# Fitting a nanobody to a PepSY domain-containing protein

The starting design is a 118-residue nanobody that sets all three binding loops, CDR1 to CDR3, against a PepSY domain-containing protein from the Bacillus cereus group. Every structure and binding outcome here is computed rather than measured.

Target sequence: MELSKKQLLSRLNKKVNKLFSKKEQEVIQWTDDKEDKVSYSWNFQFEGLNHFLAINKRTGSITHGSYGASK

Starting nanobody: EVQLVESGGGLVQPGRSLTLSCAASGFTVSNRAMGWYRQAPGKQRELVAAIGTSLTDYADSVKGRFTISRDNAKNSIYLQMNSLRPEDTALYYCARLNGFFDGDADVWGQGTQVTVSS

Computed backbone of the complex, before any changes:
């Protein structure tokens, strides 16, 4: 099964909207985004933590995690 | 106050190039996904290009001809439009996006007109 880039990015955006209100999104600090062979990923800071979201290009599965205190 | 101000539109012949600029104030462009939309008369506004911190996305109709970029020092984004065609004629808007890409726009500029005609 192949998903287009647009479908993958749309799923990521839907996940962001489920995790964060529009007000919260205004204060998220976007720090990085990238593409590798298996995923698109997005890194950001919110409420003192580093967060990541990644979507698998083949399956469309999304992983969200947080780690480390941000300064 | 958050503002986006577009410039660089004009009348050009087919096959020529234009660079659109969008200066942002009231926020830092490197902290948000940004995009260019366009709206031709009688048509719906469509996303042309979007940029995150490093990733970009383009509408199929402009891929290979248009390039979005960002200059963090000038707090601005740009759209380089090459090989312009009459069907690129539209009002072009700079927008700040919620989410990663293709999210809702929450700030719009006033638009800058691009007309491609002989």
């Amino acid at each position: 099964m192949e998903l287009s880039k647009k479908q993958l990015l749309s799923r990521l955006n839907k996940k962001v909207n489920k995790l964060f209100s529009k007000k919260e999104q205004e204060v998220i600090q976007w720090t990085d985004d990238k593409e590798d062979k298996v995923s698109y990923s997005w890194n950001f800071q919110f409420e003192g933590l580093n967060h990541f979201l990644a979507i698998n290009k083949r399956t469309g599965s999304i992983t969200h995690g947080s780690y480390g205190a941000s300064k | 106050e958050v503002q986006l101000v577009e410039s660089g539109g004009g009348l050009v012949q087919p096959g020529r190039s234009l660079t659109l600029s969008c200066a942002a104030s009231g926020f830092t462009v490197s902290n948000r996904a940004m995009g260019w939309y366009r709206q031709a008369p009688g048509k719906q506004r469509e996303l042309v290009a979007a940029i995150g911190t490093s990733l970009t996305d383009y509408a199929d109709s402009v891929k290979g001809r248009f390039t979005i970029s960002r200059d963090n020092a000038k707090n601005s984004i740009y759209l380089q439009m090459n090989s312009l065609r009459p069907e690129d004629t539209a009002l072009y808007y700079c927008a700040r996006l919620n989410g990663f890409f293709d999210g809702d726009a929450d700030v719009w500029g006033q638009g800058t007109q691009v007309t491609v005609s002989s």

Numbering is sequential along each chain. In CDR1, Asn31 hydrogen-bonds to target Gln29. In CDR2, Thr53, Ser54 and Leu55 form hydrogen bonds around target Asp33, on a strand. In CDR3, Phe100 rests against target Leu9, Leu12, Asp33 and Trp42, while Asp104 forms a salt bridge with target Lys22.

## CDR2 and the target strand

Trial 1 changes Leu55 to Tyr, and the predicted interface is less stable. Leucine lies along target Asp33, Lys34 and Glu35, whereas the variant cannot be placed reliably. The larger, rigid ring may fit this site poorly.

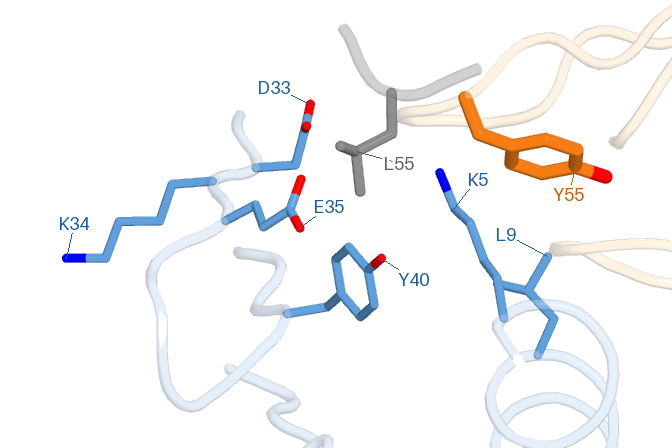
Leu55 to Tyr, with the old side chain gray, the new one orange and target residues, including Asp33, Lys34 and Glu35, blue. Here and below, any dashes link polar atoms that lie close in one sampled model; a bond that most other predictions lack is treated as absent in the text.

Trial 2 combines Gly52 to Lys, Thr53 to Tyr and Ser54 to His, which harms predicted binding. No dependable pose emerges. Three larger side chains could crowd the hydrogen bonds around target Asp33, but their effects cannot be separated.

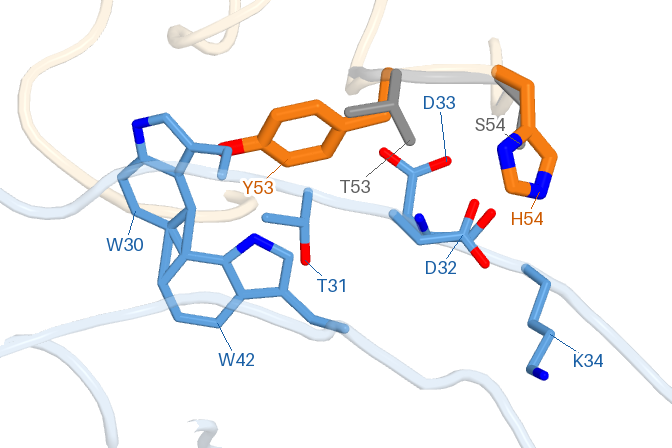
Ser54 to His and Thr53 to Tyr, laid onto the earlier pose beside target Trp30, Asp32 and Asp33.

With Ser54 to Tyr, Gly99 to Phe and Phe100 to Asn in trial 3, interaction is expected to be disfavoured. The variant's placement is uncertain. It alters a hydrogen-bond partner of target Asp33, enlarges a glycine beside target Gln25 and puts a polar amide where a ring meets hydrophobic residues. Any of these could hurt, and the start remains the working design.

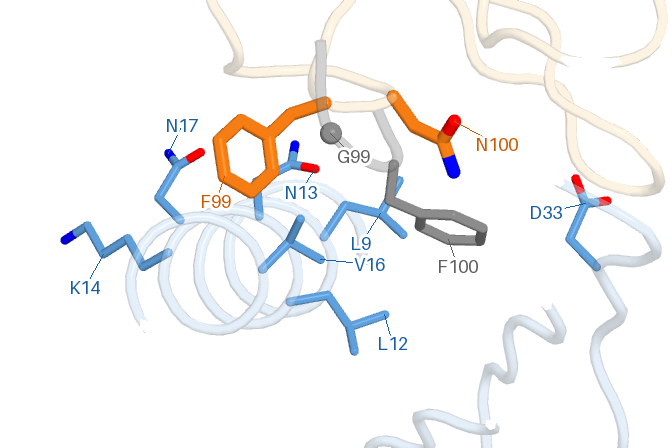
Phe100 to Asn and Gly99 to Phe, laid onto the earlier pose beside target Leu9, Leu12 and Asn13.

## CDR1 and CDR3 around target Glu26

Trial 4, with Arg32 to Lys, Asn98 to Arg and Phe100 to Leu, is a keeper, predicted to bind better. Arg32 and Asn98 only graze the target. Lys32 instead hydrogen-bonds to the backbone of target Glu26 and Ile28, and Arg98 forms a salt bridge with that glutamate, despite lying near the like charge of target Lys22.

Leu100 still meets target Leu12 and Trp42, trading target Leu9 and Asp33 for Val16 and Trp30, and binder Asp57 gains a salt bridge to target Lys6. Better polar pairing and hydrophobic fit may both contribute. All three substitutions enter the working design.

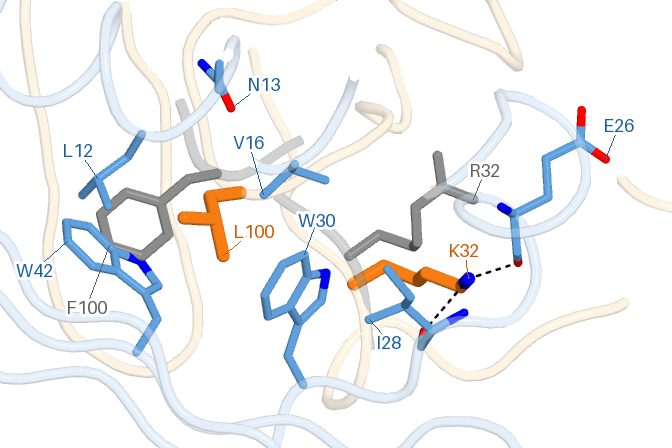
Phe100 to Leu and Arg32 to Lys, with target Leu12, Val16, Glu26, Ile28 and Trp30.

After Lys32 to Trp and Ala59 to Thr in trial 5, the modelled interface is far less stable. There is no reliable pose to inspect. Tryptophan probably cannot reproduce lysine's hydrogen bonds to the target backbone, though the change at Ala59, a CDR2 residue skimming target Lys6, could also matter.

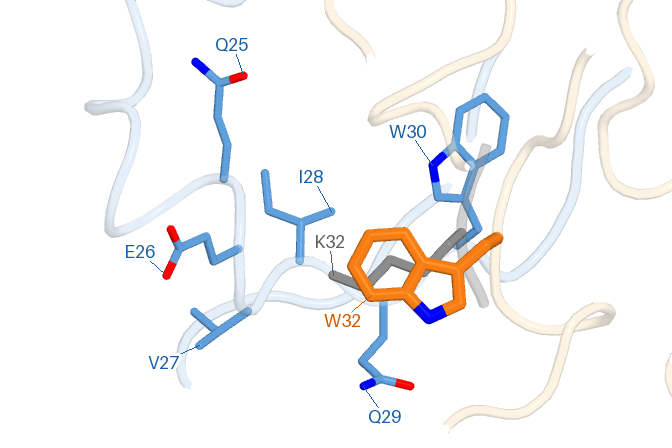
Lys32 to Trp beside target Glu26, Ile28 and Trp30.

Trial 6 pairs Lys32 to Ile with Asp104 to Gln, and is very harmful to predicted binding. The pose is again unresolved. The pair removes both the amino group that bonds to the target backbone and the charge that pairs with target Lys22, so either loss may be responsible.

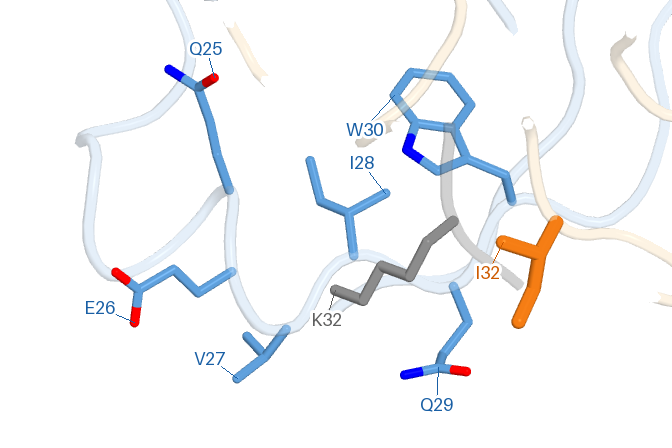
Lys32 to Ile beside target Glu26, Ile28 and Gln29.

## The surface around target Trp30 and Trp42

With Asn31 to Ser and Gly52 to Met in trial 7, interaction is expected to be favoured. Ser31 retains the backbone hydrogen bond to target Trp30 and hydrogen-bonds to target Gln29, against which the working design's asparagine only packs. Met52 reaches target Trp30 and Trp42, covering aromatic surface that glycine cannot. These gains apparently outweigh binder Thr53 losing its contact with target Trp30 and some bonds to target Asp33. Both substitutions carry forward.

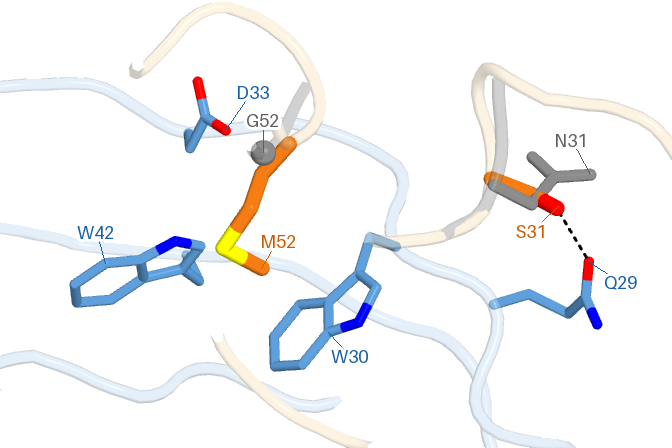
Asn31 to Ser and Gly52 to Met, with target Gln29, Trp30 and Trp42.

Trial 8, Thr53 to Gly, is one to keep, with far better predicted binding. Threonine touches target Asp32 and bonds through its backbone to target Asp33, while glycine makes almost no contact. However, the nanobody shifts. Met52 reaches target Leu9 and exchanges packing on target Trp42 for a backbone hydrogen bond to it, and Ser54 settles against target Glu35.

Lys32 and Ser54 each give up a bond to the target backbone. Even so, removing a side chain seems to give the loop room or flexibility to seat its neighbours better. Gly53 joins the working design.

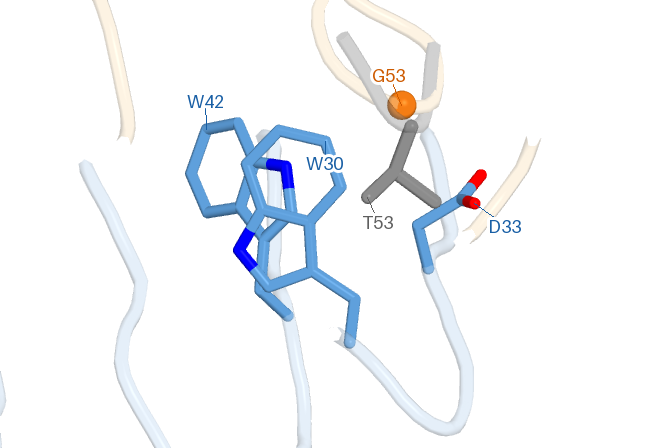
Thr53 to Gly, with the old binder laid onto the new pose beside target Trp30, Asp33 and Trp42.

After Met52 to Tyr and Leu55 to Trp in trial 9, the predicted interface is much less stable. Tyr52 retains target Trp30 but loses target Leu9 and the bond to target Trp42. Trp55 keeps leucine's current target partners, Lys5, Leu9, Tyr40 and Trp42, and adds Leu8. Nearby, binder Ser54 and Thr56 lose contacts, suggesting that the rings displace the loop.

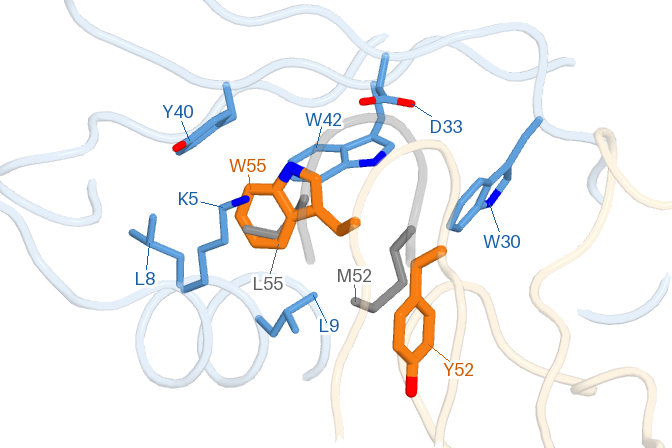
Leu55 to Trp and Met52 to Tyr, with target Leu9, Trp30, Tyr40 and Trp42.

## CDR3 and the target helices

Trial 10 makes Arg98 to Phe and Gly99 to Asp, greatly harming predicted binding. The salt bridge to target Glu26 disappears and the pose moves. Phe98 bonds through its backbone to target Asn13 and Asn17, while Asp99 hardly engages. CDR1 loses its hydrogen bonds to target Trp30 and Glu26, so the cost appears to spread beyond the altered loop.

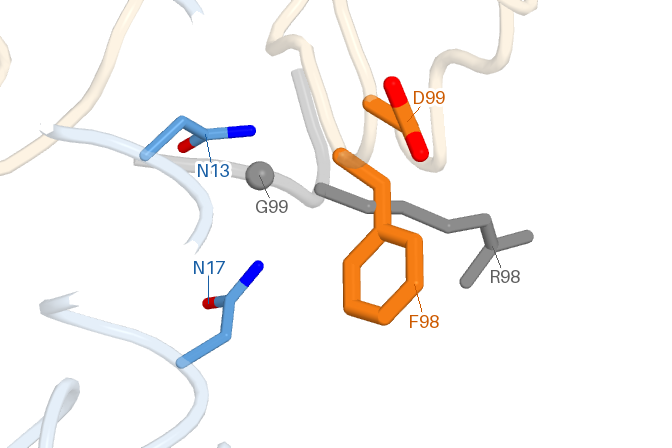
Arg98 to Phe and Gly99 to Asp, with the old binder laid onto the new pose beside target Asn13 and Asn17.

With Leu55 to Phe, Leu100 to Trp and Phe101 to Leu in trial 11, modelled interaction is strongly disfavoured. In the working design, Phe101 spans target Leu9, Leu12, Val16, Trp30, Trp42 and Leu53; leucine reaches only the first. Trp100 gains target Leu53 but loses target Gln25 and Ile28, and Phe55 adds target Leu8. Poorer filling of the hydrophobic patch is a plausible cause, though no substitution is isolated.

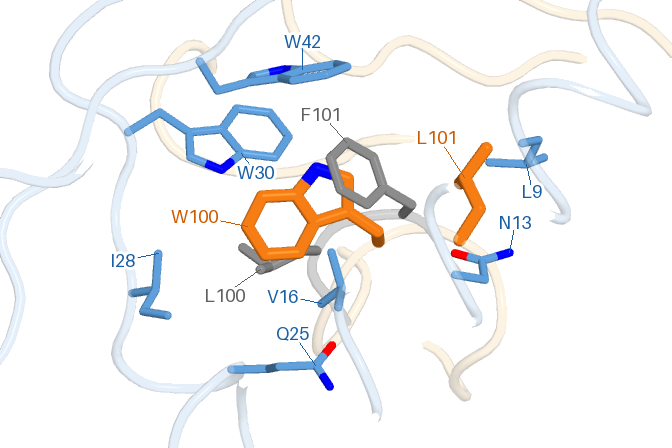
Leu100 to Trp and Phe101 to Leu, with target Leu9, Val16, Trp30 and Trp42.

## Polar contacts around the loops

Trial 12, Ser31 to Phe with Tyr58 to Gln, brings no real gain or loss in predicted binding. The positions keep their hydrogen bonds to target Trp30 and Lys6, respectively. Both bonds use the binder's backbone, which may explain the tolerance. Binder Asp60 gains a salt bridge to target Lys6 without evident benefit, and the working design stands.

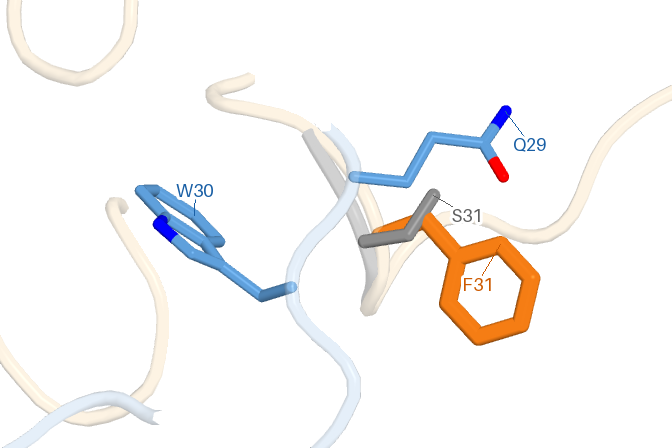
Ser31 to Phe beside target Gln29 and Trp30.

After Lys32 to Arg in trial 13, the computed interface is about as stable as before. Both positive side chains donate a hydrogen bond to the backbone of target Glu26 and seem interchangeable here. Lysine stays.

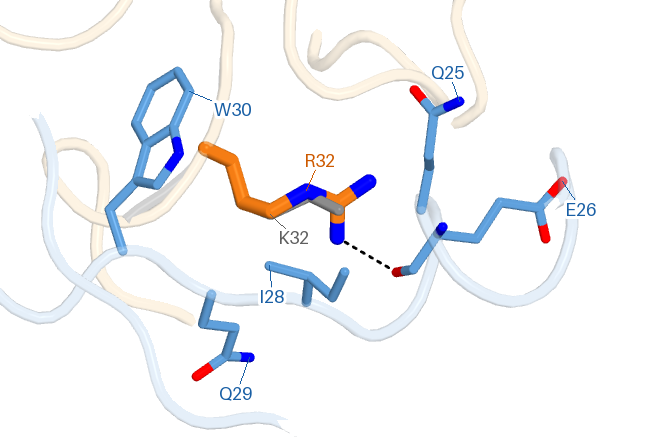
Lys32 to Arg beside target Glu26 and Ile28.

Trial 14 changes Asp102 to Gln in CDR3, with little consequence for predicted binding. Either residue leans on target Asn13, suggesting that this contact needs no charge. Aspartate is retained.

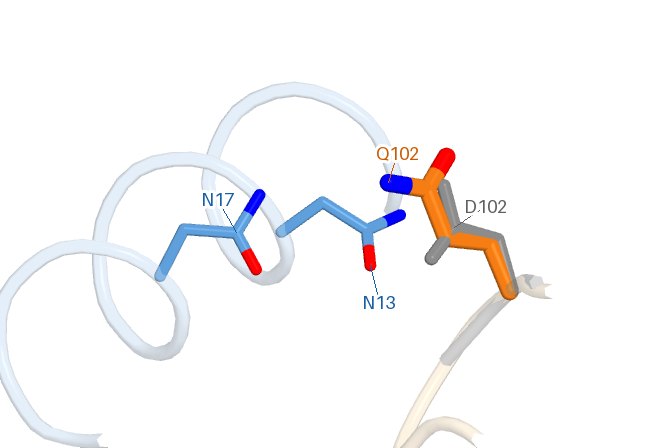
Asp102 to Gln beside target Asn13 and Asn17.

## Packing between helix and strands

With Ser31 to Leu, Met52 to Leu and Phe101 to Ile in trial 15, interaction is expected to be strongly disfavoured. The variant has no trustworthy pose. Met52 and Phe101 both span target Leu9 and Trp30, and shorter, branched replacements may lack that reach, although the change at binder position 31 cannot be excluded.

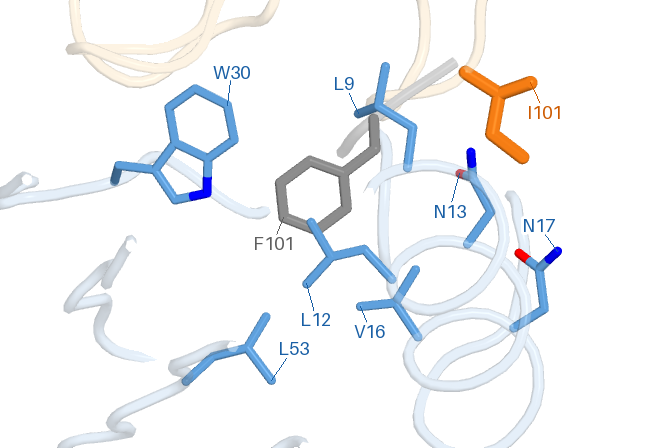
Phe101 to Ile, laid onto the earlier pose beside target Leu9, Leu12, Val16 and Trp30.

Trial 16, Leu55 to Ile, is one to drop, predicted to bind far worse. Isoleucine holds target Tyr40 and Trp42 but loses Lys5 and Leu9 on the target helix. A new backbone bond from binder Phe101 to target Asn13 does not compensate. Since the residues are isomers, shape is the likely issue: branching nearer the backbone appears to prevent bridging from strand to helix.

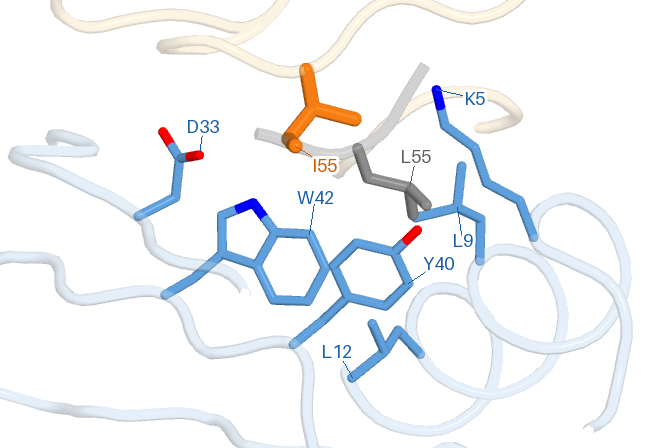
Leu55 to Ile among target Lys5, Leu9, Tyr40 and Trp42.

After Gly53 to Trp in trial 17, the modelled interface is far less stable. Tryptophan adds packing on target Thr31, Asp32 and Asp33, but binder Met52 and Ser54 lose the very contacts gained in trial 8. As with threonine, a side chain here seems to keep the loop from seating.

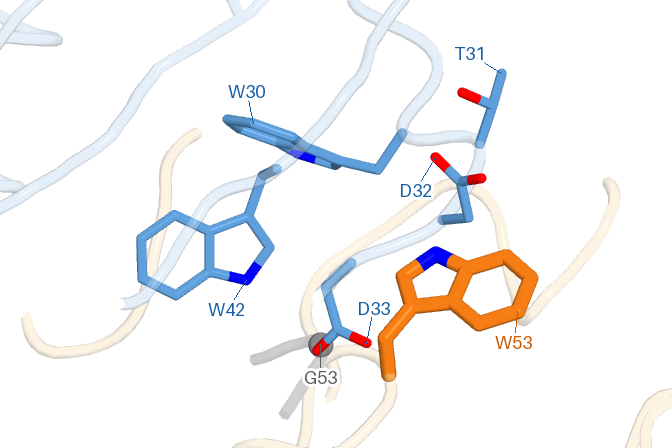
Gly53 to Trp beside target Thr31, Asp32 and Asp33.

Trial 18 combines Ala33 to Ile, Tyr58 to Gln and Gly99 to Gln, and is very harmful to predicted binding. Ile33 in CDR1, like alanine, only brushes target Trp30. Gln99 engages target Lys22 and Gln25, but Gln58 loses the bond to target Lys6, and Met52 leaves target Leu9. Because Gln58 keeps that bond in trial 12, the accompanying substitutions may be disturbing the fit.

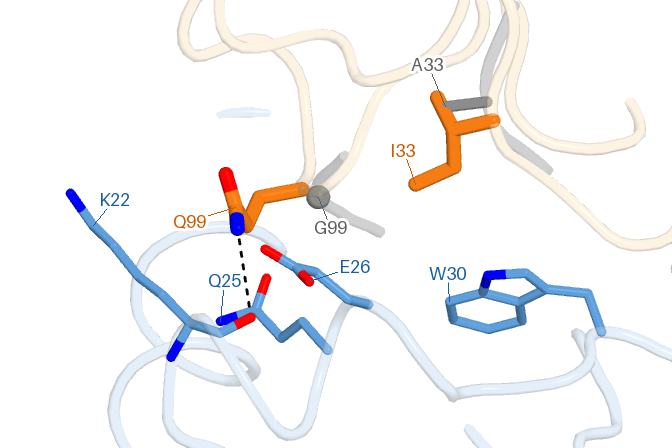
Gly99 to Gln and Ala33 to Ile, with target Lys22, Gln25 and Trp30.

## The whole interface

The best design is the working design from trial 8, predicted to bind far better than the start and modelled with a confident interface. It carries Asn31 to Ser, Arg32 to Lys, Gly52 to Met, Thr53 to Gly, Asn98 to Arg and Phe100 to Leu.

Final nanobody: EVQLVESGGGLVQPGRSLTLSCAASGFTVSSKAMGWYRQAPGKQRELVAAIMGSLTDYADSVKGRFTISRDNAKNSIYLQMNSLRPEDTALYYCARLRGLFDGDADVWGQGTQVTVSS

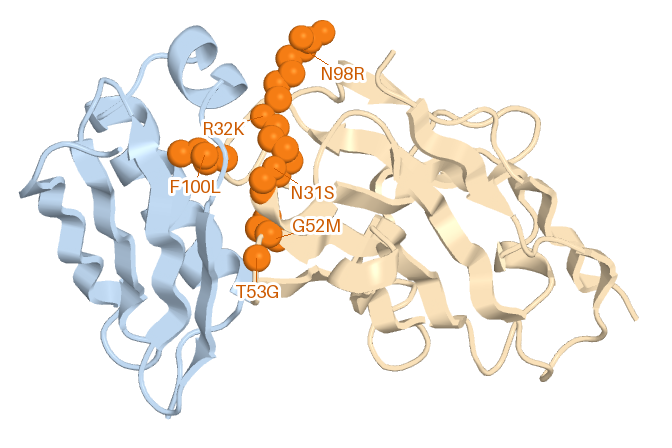
The final complex, with the target pale blue, the binder pale orange and side chains that differ from the start as orange spheres.

The predictions favour covering the hydrophobic surface around target Leu9, Val16, Trp30 and Trp42 with well-matched shapes: flexible Met52, leucines at 55 and 100, and aromatic Phe101. Glycine at binder position 53 appears to let CDR2 settle. Single substitutions support Gly53 and Leu55 directly, while the other preferences rest on combined changes.

Around this core, the models favour lysine or arginine at binder position 32 for the backbone of target Glu26, Arg98 for its charge, and a small polar Ser54 for target Asp33. Binder Asp57 and framework Arg70 add salt bridges to target Lys6 and Asp33, respectively. Binder positions 31 and 102 tolerate some variation. The predictions argue against bulky rings at binder positions 52 to 55, isoleucine at 55, shrinking Phe101, and removing the positive side chains at 32 or 98.